A loop phenylalanine, two positions along from an aspartate, marks the site that this nanobody covers on its target, a bacterial EthD domain-containing protein. Nearby lie the edge of a strand and several leucines and prolines.

Target sequence: MRRRSFWIARIGVCEPAELDRFWLQHYCPEVIAVEASRYPSTQGIAATLGDQSEVLPVPIPLDCTDGFNEAYFGRPEMLLNPEARRACSAWAFVDDAAIQRFENDLSRDIKFGRWDERFGHFRTEPLFLGSLKLIVGR

Starting nanobody: EVQLVESGGGVVQPGRSLRLSCAASGFTFSSYSMHWVRQAPGKGLEWIGNINPGGTAYYNPSLKSLVTISRDDSTNTLYLQMNSLRAEDTAIYYCARISFNPGSLSDWGKGTLVTVSS

The two are predicted to dock like this:
Amino acid sequence: MRRRSFWIARIGVCEPAELDRFWLQHYCPEVIAVEASRYPSTQGIAATLGDQSEVLPVPIPLDCTDGFNEAYFGRPEMLLNPEARRACSAWAFVDDAAIQRFENDLSRDIKFGRWDERFGHFRTEPLFLGSLKLIVGR
Amino acid sequence: EVQLVESGGGVVQPGRSLRLSCAASGFTFSSYSMHWVRQAPGKGLEWIGNINPGGTAYYNPSLKSLVTISRDDSTNTLYLQMNSLRAEDTAIYYCARISFNPGSLSDWGKGTLVTVSS
Repeated sequence: MRRRSFWIARIGVCEPAELDRFWLQHYCPEVIAVEASRYPSTQGIAATLGDQSEVLPVPIPLDCTDGFNEAYFGRPEMLLNPEARRACSAWAFVDDAAIQRFENDLSRDIKFGRWDERFGHFRTEPLFLGSLKLIVGR
Repeated sequence: EVQLVESGGGVVQPGRSLRLSCAASGFTFSSYSMHWVRQAPGKGLEWIGNINPGGTAYYNPSLKSLVTISRDDSTNTLYLQMNSLRAEDTAIYYCARISFNPGSLSDWGKGTLVTVSS
């Protein structure tokens, strides 16, 4: 497309200031901190794209097939799978001791029902309005 | 090159129904979630809903009873059915392939204008 279309730049990013609202913060604040440090604020990115840019919150469906941490908001068992975590590049910057602690704590809480006591309502939520934004510029 | 072309917009009376189409090319349509987004004059973008590769659709709760999203993978076509249209539904309606992966680009059509007016 050589000519300017109606929307030129369309970038999906997680808003750093909202990432610690996700239940993963309770189990692995290290990966949340890595992810929060990797992106400027969505308003900051929008400002660099110009005055006509907009920020659209995008709900995440329960059965989202894209691999990022909030995709698993209702499927905590997926984050115990190393291959699912590998699709989420922030985990590459978290040391092995923190990952092992995360796996032990989450698997224990799932097994004994504590994850479901606090967060089980997410298992049947069709949509999660997390930190994901779409930044659209002209 | 990914292309998304919306059609079916126009002037309709309040209370009527309208079906929008989006013709997709340049990618394996059946492998991607597809979205509808709209923008009313002078307003921000509003997410309407999406439909996943398996055909499951999700809707903005404020619009859930008014819209239906479907897809036909054999013709690479996305649809938006809108019922009981109101003046507030006047907007440019966009078809989009949105990637949920952070940092990924999304593809949008140019939009089709729907005007709900007596």

At the start, the binder's CDR3 rests against that phenylalanine, target F68, and pairs with the backbone of target R10 and G12, while CDR2 reaches target D63. Each candidate carries mutations in the binder and is compared with the parent, the best design up to that point. Every structure, and every rise or fall in rank, is a computed estimate rather than a measurement.

## Candidate 1

Q: What happens with Y58R in CDR2 and F100K in CDR3?

A: The candidate ranks lower and is dropped. In the parent, binder Y58 lies against target P61, P126 and L127 and hydrogen-bonds to target D63, while binder F100 sits among target residues including V58, F68 and L132. Positive charges probably suit these largely nonpolar surfaces poorly, but the candidate cannot be placed reliably on the target.

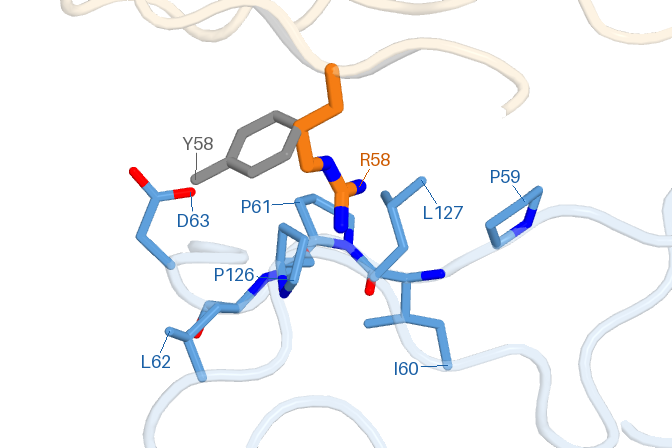
Y58R laid onto the parent's pose near target P61, D63, P126 and L127, with the old side chain gray, the new one orange and target residues blue. Throughout, dashed lines are the polar contacts of just the one model drawn; the description keeps to bonds found in a majority of the models.

## Candidate 2

Q: How do the CDR3 mutations N101H and S106R fare?

A: Together they rank lower, so the parent stays. There, binder N101 touches target D66, and binder S106 pairs backbone to backbone with target R10. No dependable structure shows what the replacements do, and neither can be blamed alone.

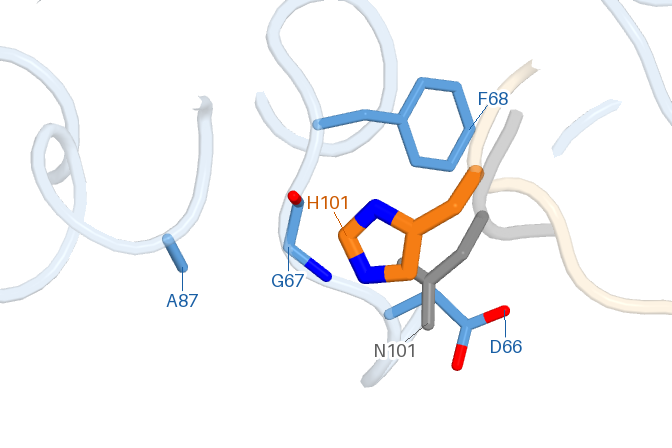
N101H with target D66, F68 and A87.

## Candidate 3

Q: What does S106W do on its own?

A: It ranks lower and is set aside. The bond from binder S106 to target R10 uses only backbone atoms, so tryptophan could in principle keep it. Its bulk may disturb the pairing, though the modelled arrangement is too uncertain to tell.

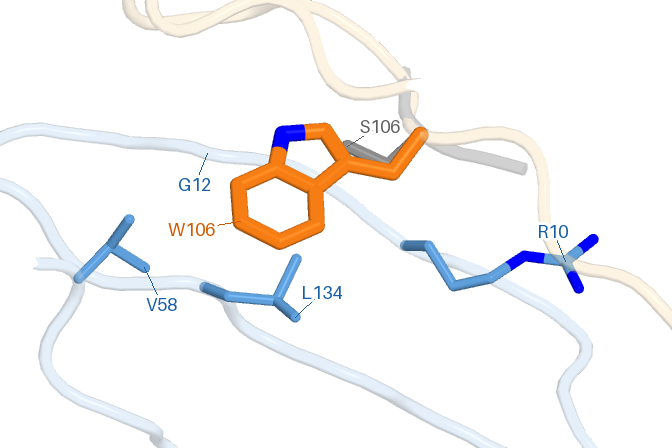
S106W with target R10, G12, V58 and L134.

## Candidate 4

Q: How does N101K in CDR3 compare with the parent?

A: It ranks far higher and becomes the parent. Where the asparagine rested on target D66, the lysine hydrogen-bonds to the backbone of target A87, in a helix. Its greater reach plausibly gives CDR3 an extra anchor. Nearby, binder P102 trades target Y39 for V13, and binder L105 gains contact with target I11.

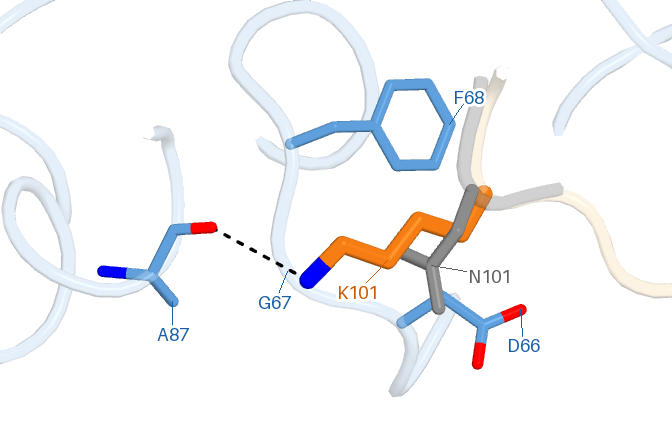
N101K with target D66, F68 and A87.

## Candidate 5

Q: What follows from pairing Y58Q with P102T in CDR3?

A: This candidate ranks far lower and is not kept. The binder sits differently on the target. Its Q58 only grazes target L56, away from the tyrosine's patch, and its T102 brushes target R10, whereas the proline nestled against target V13, C14 and F68. Losing either ring could have unsettled the fit.

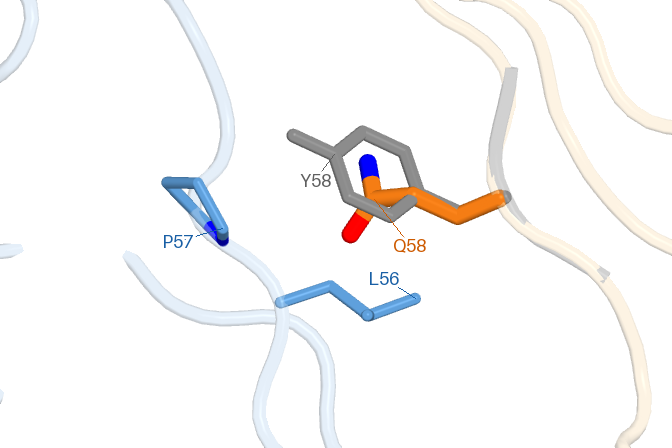
Y58Q near target L56 and P57, with the old binder laid onto the new pose.

## Candidate 6

Q: Where do N52K in CDR2 and P102Y leave the design?

A: Far lower in rank, so the parent stands. The mutations replace the binder asparagine that bonds to target D63 and the compact proline beside target V13, C14 and F68. Both new side chains are larger and may not fit, but there is no trustworthy pose to confirm this.

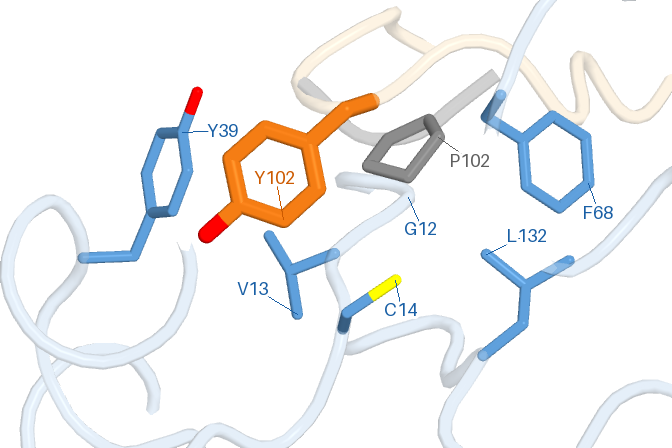
P102Y with target V13, C14, Y39 and F68.

## Candidate 7

Q: What is the effect of Y58F with L105H in CDR3?

A: The pair ranks far lower and is discarded. Phenylalanine lacks the hydroxyl that tyrosine can offer target D63, and histidine is more polar than the leucine that touched target I11. Either change might matter, and the candidate's position on the target is unresolved.

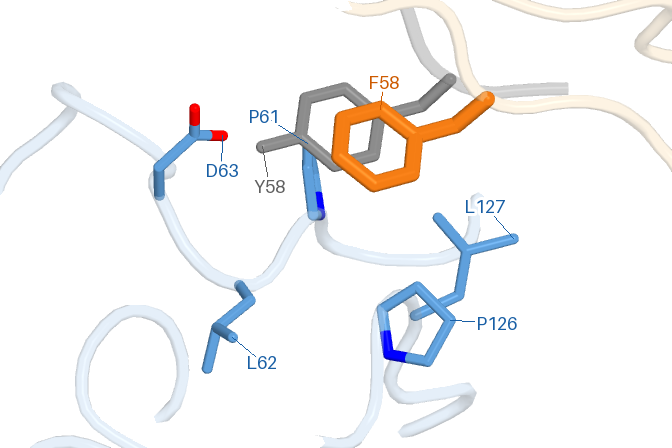
Y58F with target P61, D63, P126 and L127.

## Candidate 8

Q: How do the adjacent CDR3 mutations S99Y and F100L fare?

A: They rank higher, and both are carried forward. Binder Y99, like the serine, hardly meets target D66. Binder L100 keeps the backbone hydrogen bond to target D66 and all the phenylalanine's packing partners except target I60.

Binder K101 now touches target F68 and binder P102 touches target L132, although binder Q39 loses a hydrogen bond to target R138. A smaller nonpolar side chain may let the loop settle, but the two mutations' shares cannot be separated.

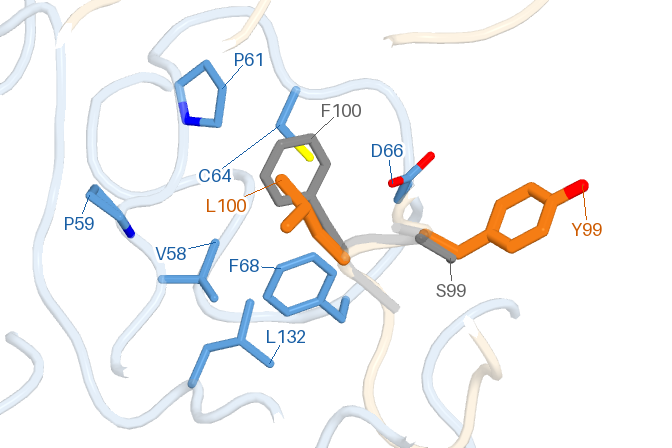
F100L and S99Y with target V58, P61, C64, D66, F68 and L132.

## Candidate 9

Q: What comes of Y58L together with S104M in CDR3?

A: The result ranks far lower, and neither mutation is kept. Binder L58 still meets target P61 and L127, but loses target P126 and the hydrogen bond to target D63. Binder M104 preserves the backbone pairing with target G12. Among other shifts, binder L100 stops packing against target D66. The missing hydrogen bond is a plausible cause, though methionine's bulk may contribute.

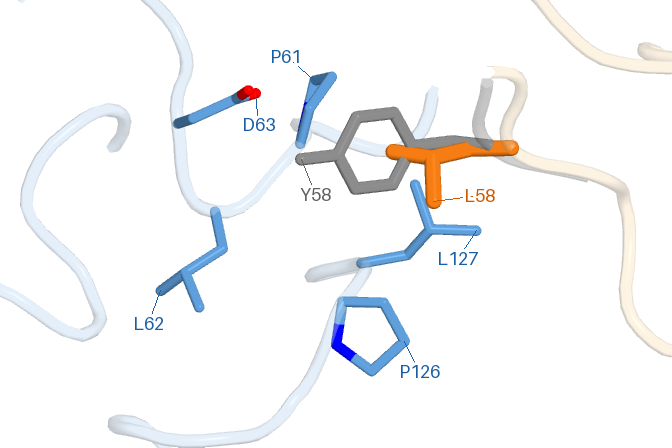
Y58L with target P61, D63, P126 and L127.

## Candidate 10

Q: How does the design respond to I98R and L100N in CDR3?

A: It ranks far lower, leaving the parent in place. Binder residue 98 leaves target L134 for D66, and binder N100 only skims target D66 and F68. The pose shifts, separating binder V37, L45 and Y58 from target L56, E54 and L127, respectively. The polar replacements probably cannot sustain the hydrophobic centre of the interface.

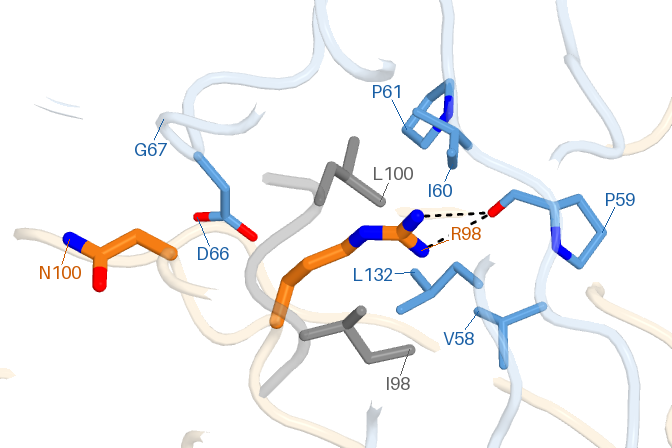
L100N and I98R near target V58, P61, D66 and L132, with the old binder laid onto the new pose.

## Candidate 11

Q: What does I98L alone do?

A: It ranks lower, so isoleucine stays. Both isomers touch target L134, but with leucine, binder L100 loses its packing against target D66, and binder P102 against target L132, even as binder Q39 regains its bond to target R138. Isoleucine's branch near the backbone may help hold CDR3 in shape.

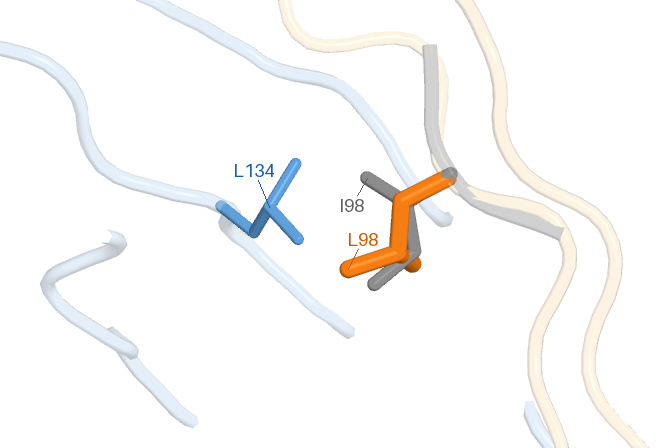
I98L with target L134.

## Candidate 12

Q: What happens when Y58N is combined with Y99P?

A: The combination ranks higher and is the new parent. Binder N58 keeps target P61 and the hydrogen bond to target D63, giving up target P126 and L127. Binder P99 remains at the fringe of target D66.

In the framework, the binder's own P61 takes up target L127, binder K110 reaches target F6, and binder L45 exchanges target V136 for W7. Binder L100 loses target V58 and P61. Asparagine may preserve the useful polar contact while proline stiffens CDR3, but neither mutation is tested alone.

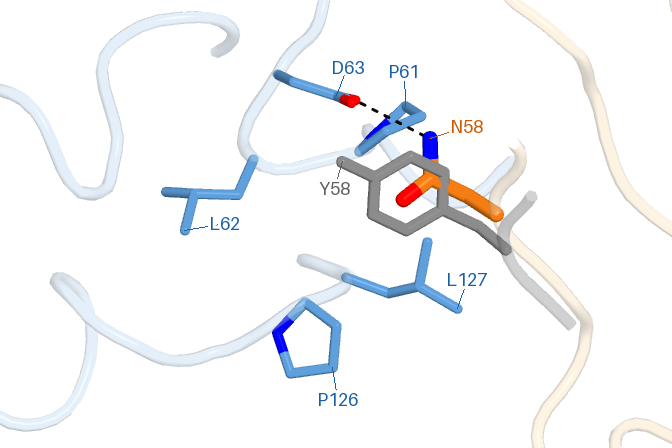
Y58N with target P61, D63, P126 and L127.

## Candidate 13

Q: How do P99K and P102G compare with the parent?

A: They rank far lower, and both prolines stay. Binder K99 is just as marginal at target D66, while binder G102 gives up the proline's packing against target V13, C14 and F68. Binder L100 recovers target V58 and D66, but lost packing at position 102 and a more flexible loop may outweigh that.

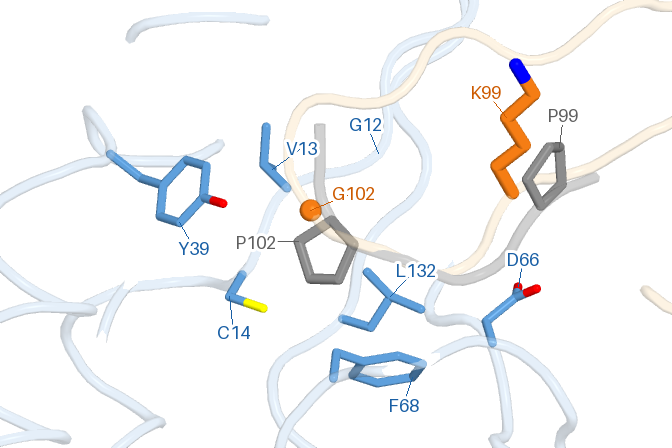
P102G and P99K with target V13, C14, D66 and F68.

## Candidate 14

Q: What is the effect of N58M by itself?

A: The candidate ranks lower and is dropped. Methionine covers target P61, P126 and L127 but makes no hydrogen bond to target D63, and binder P61 loses target L127. This single mutation suggests that the polar bond is worth more here than wider nonpolar contact.

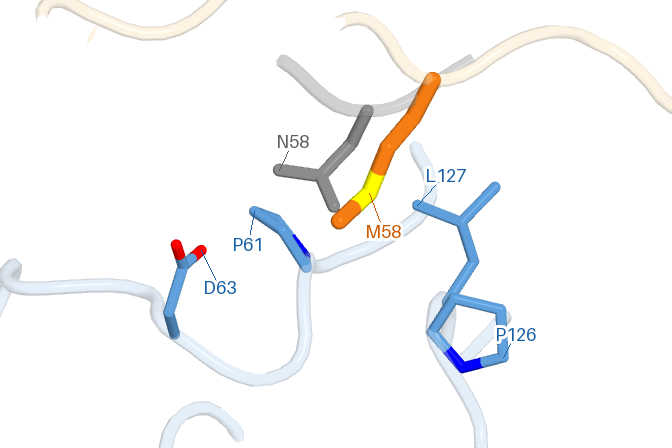
N58M with target P61, D63, P126 and L127.

## Candidate 15

Q: Where does S33R in CDR1 rank?

A: Lower than the parent, which is retained. The serine scarcely reached target T65, whereas arginine lies against target P61 and forms a salt bridge with target D66. However, binder N58 loses target P61 and its bond to target D63, touching target L127 instead. The new contacts appear to displace more useful ones.

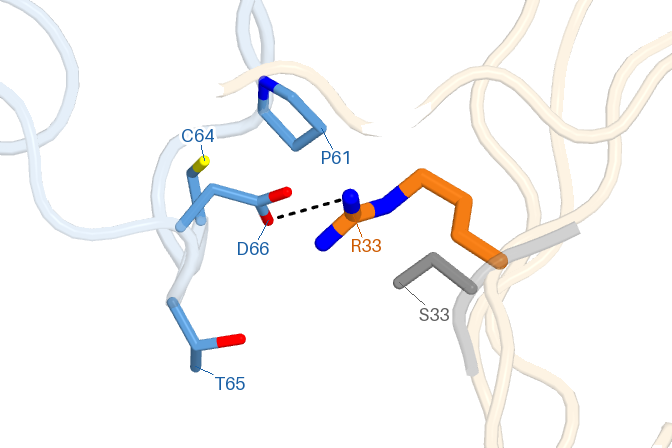
S33R with target P61, C64, T65 and D66.

## The resulting design

Candidate 12 is the best overall. It carries Y58N, S99P, F100L and N101K, ranks far higher than the start, and has a confidently predicted interface.

Final sequence: EVQLVESGGGVVQPGRSLRLSCAASGFTFSSYSMHWVRQAPGKGLEWIGNINPGGTANYNPSLKSLVTISRDDSTNTLYLQMNSLRAEDTAIYYCARIPLKPGSLSDWGKGTLVTVSS

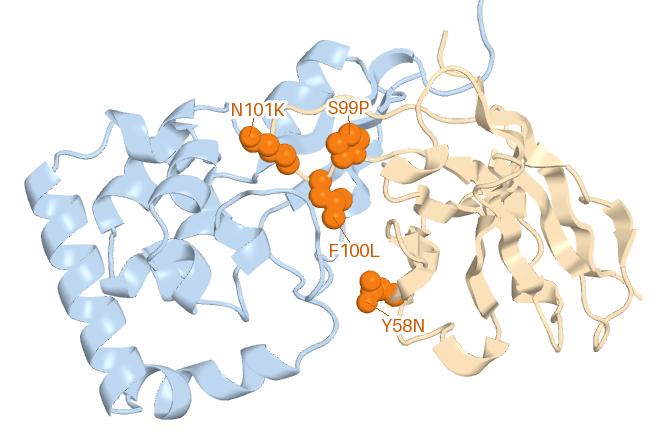
The final complex, with the target pale blue, the binder pale orange and side chains that differ from the start as orange spheres.

## What the target wants

The predictions favor a CDR3 with a compact nonpolar core: binder I98 on target L134, binder L100 against target C64, F68 and L132, and binder P102 against target V13, C14 and F68. Lysine at binder position 101, reaching the backbone of target A87, is the one gain traced to a single mutation. Proline is accepted at position 99, which makes little contact.

Around this core, binder G103 and S104 pair with the backbone of target G12, and binder S106 with that of target R10. In CDR2, the predictions favor side chains that hydrogen-bond to target D63, as binder N52 and N58 do. The binder's framework residues V37, L45, W47, Y94 and W108 add hydrophobic contact, though no candidate varies them.

The rankings argue against charged or polar replacements at binder positions 98 and 100 and against replacing P102, although that evidence comes from paired mutations. They also disfavor leucine at 98, bulky side chains at 106, and added contacts that cost position 58 its hydrogen bond to target D63.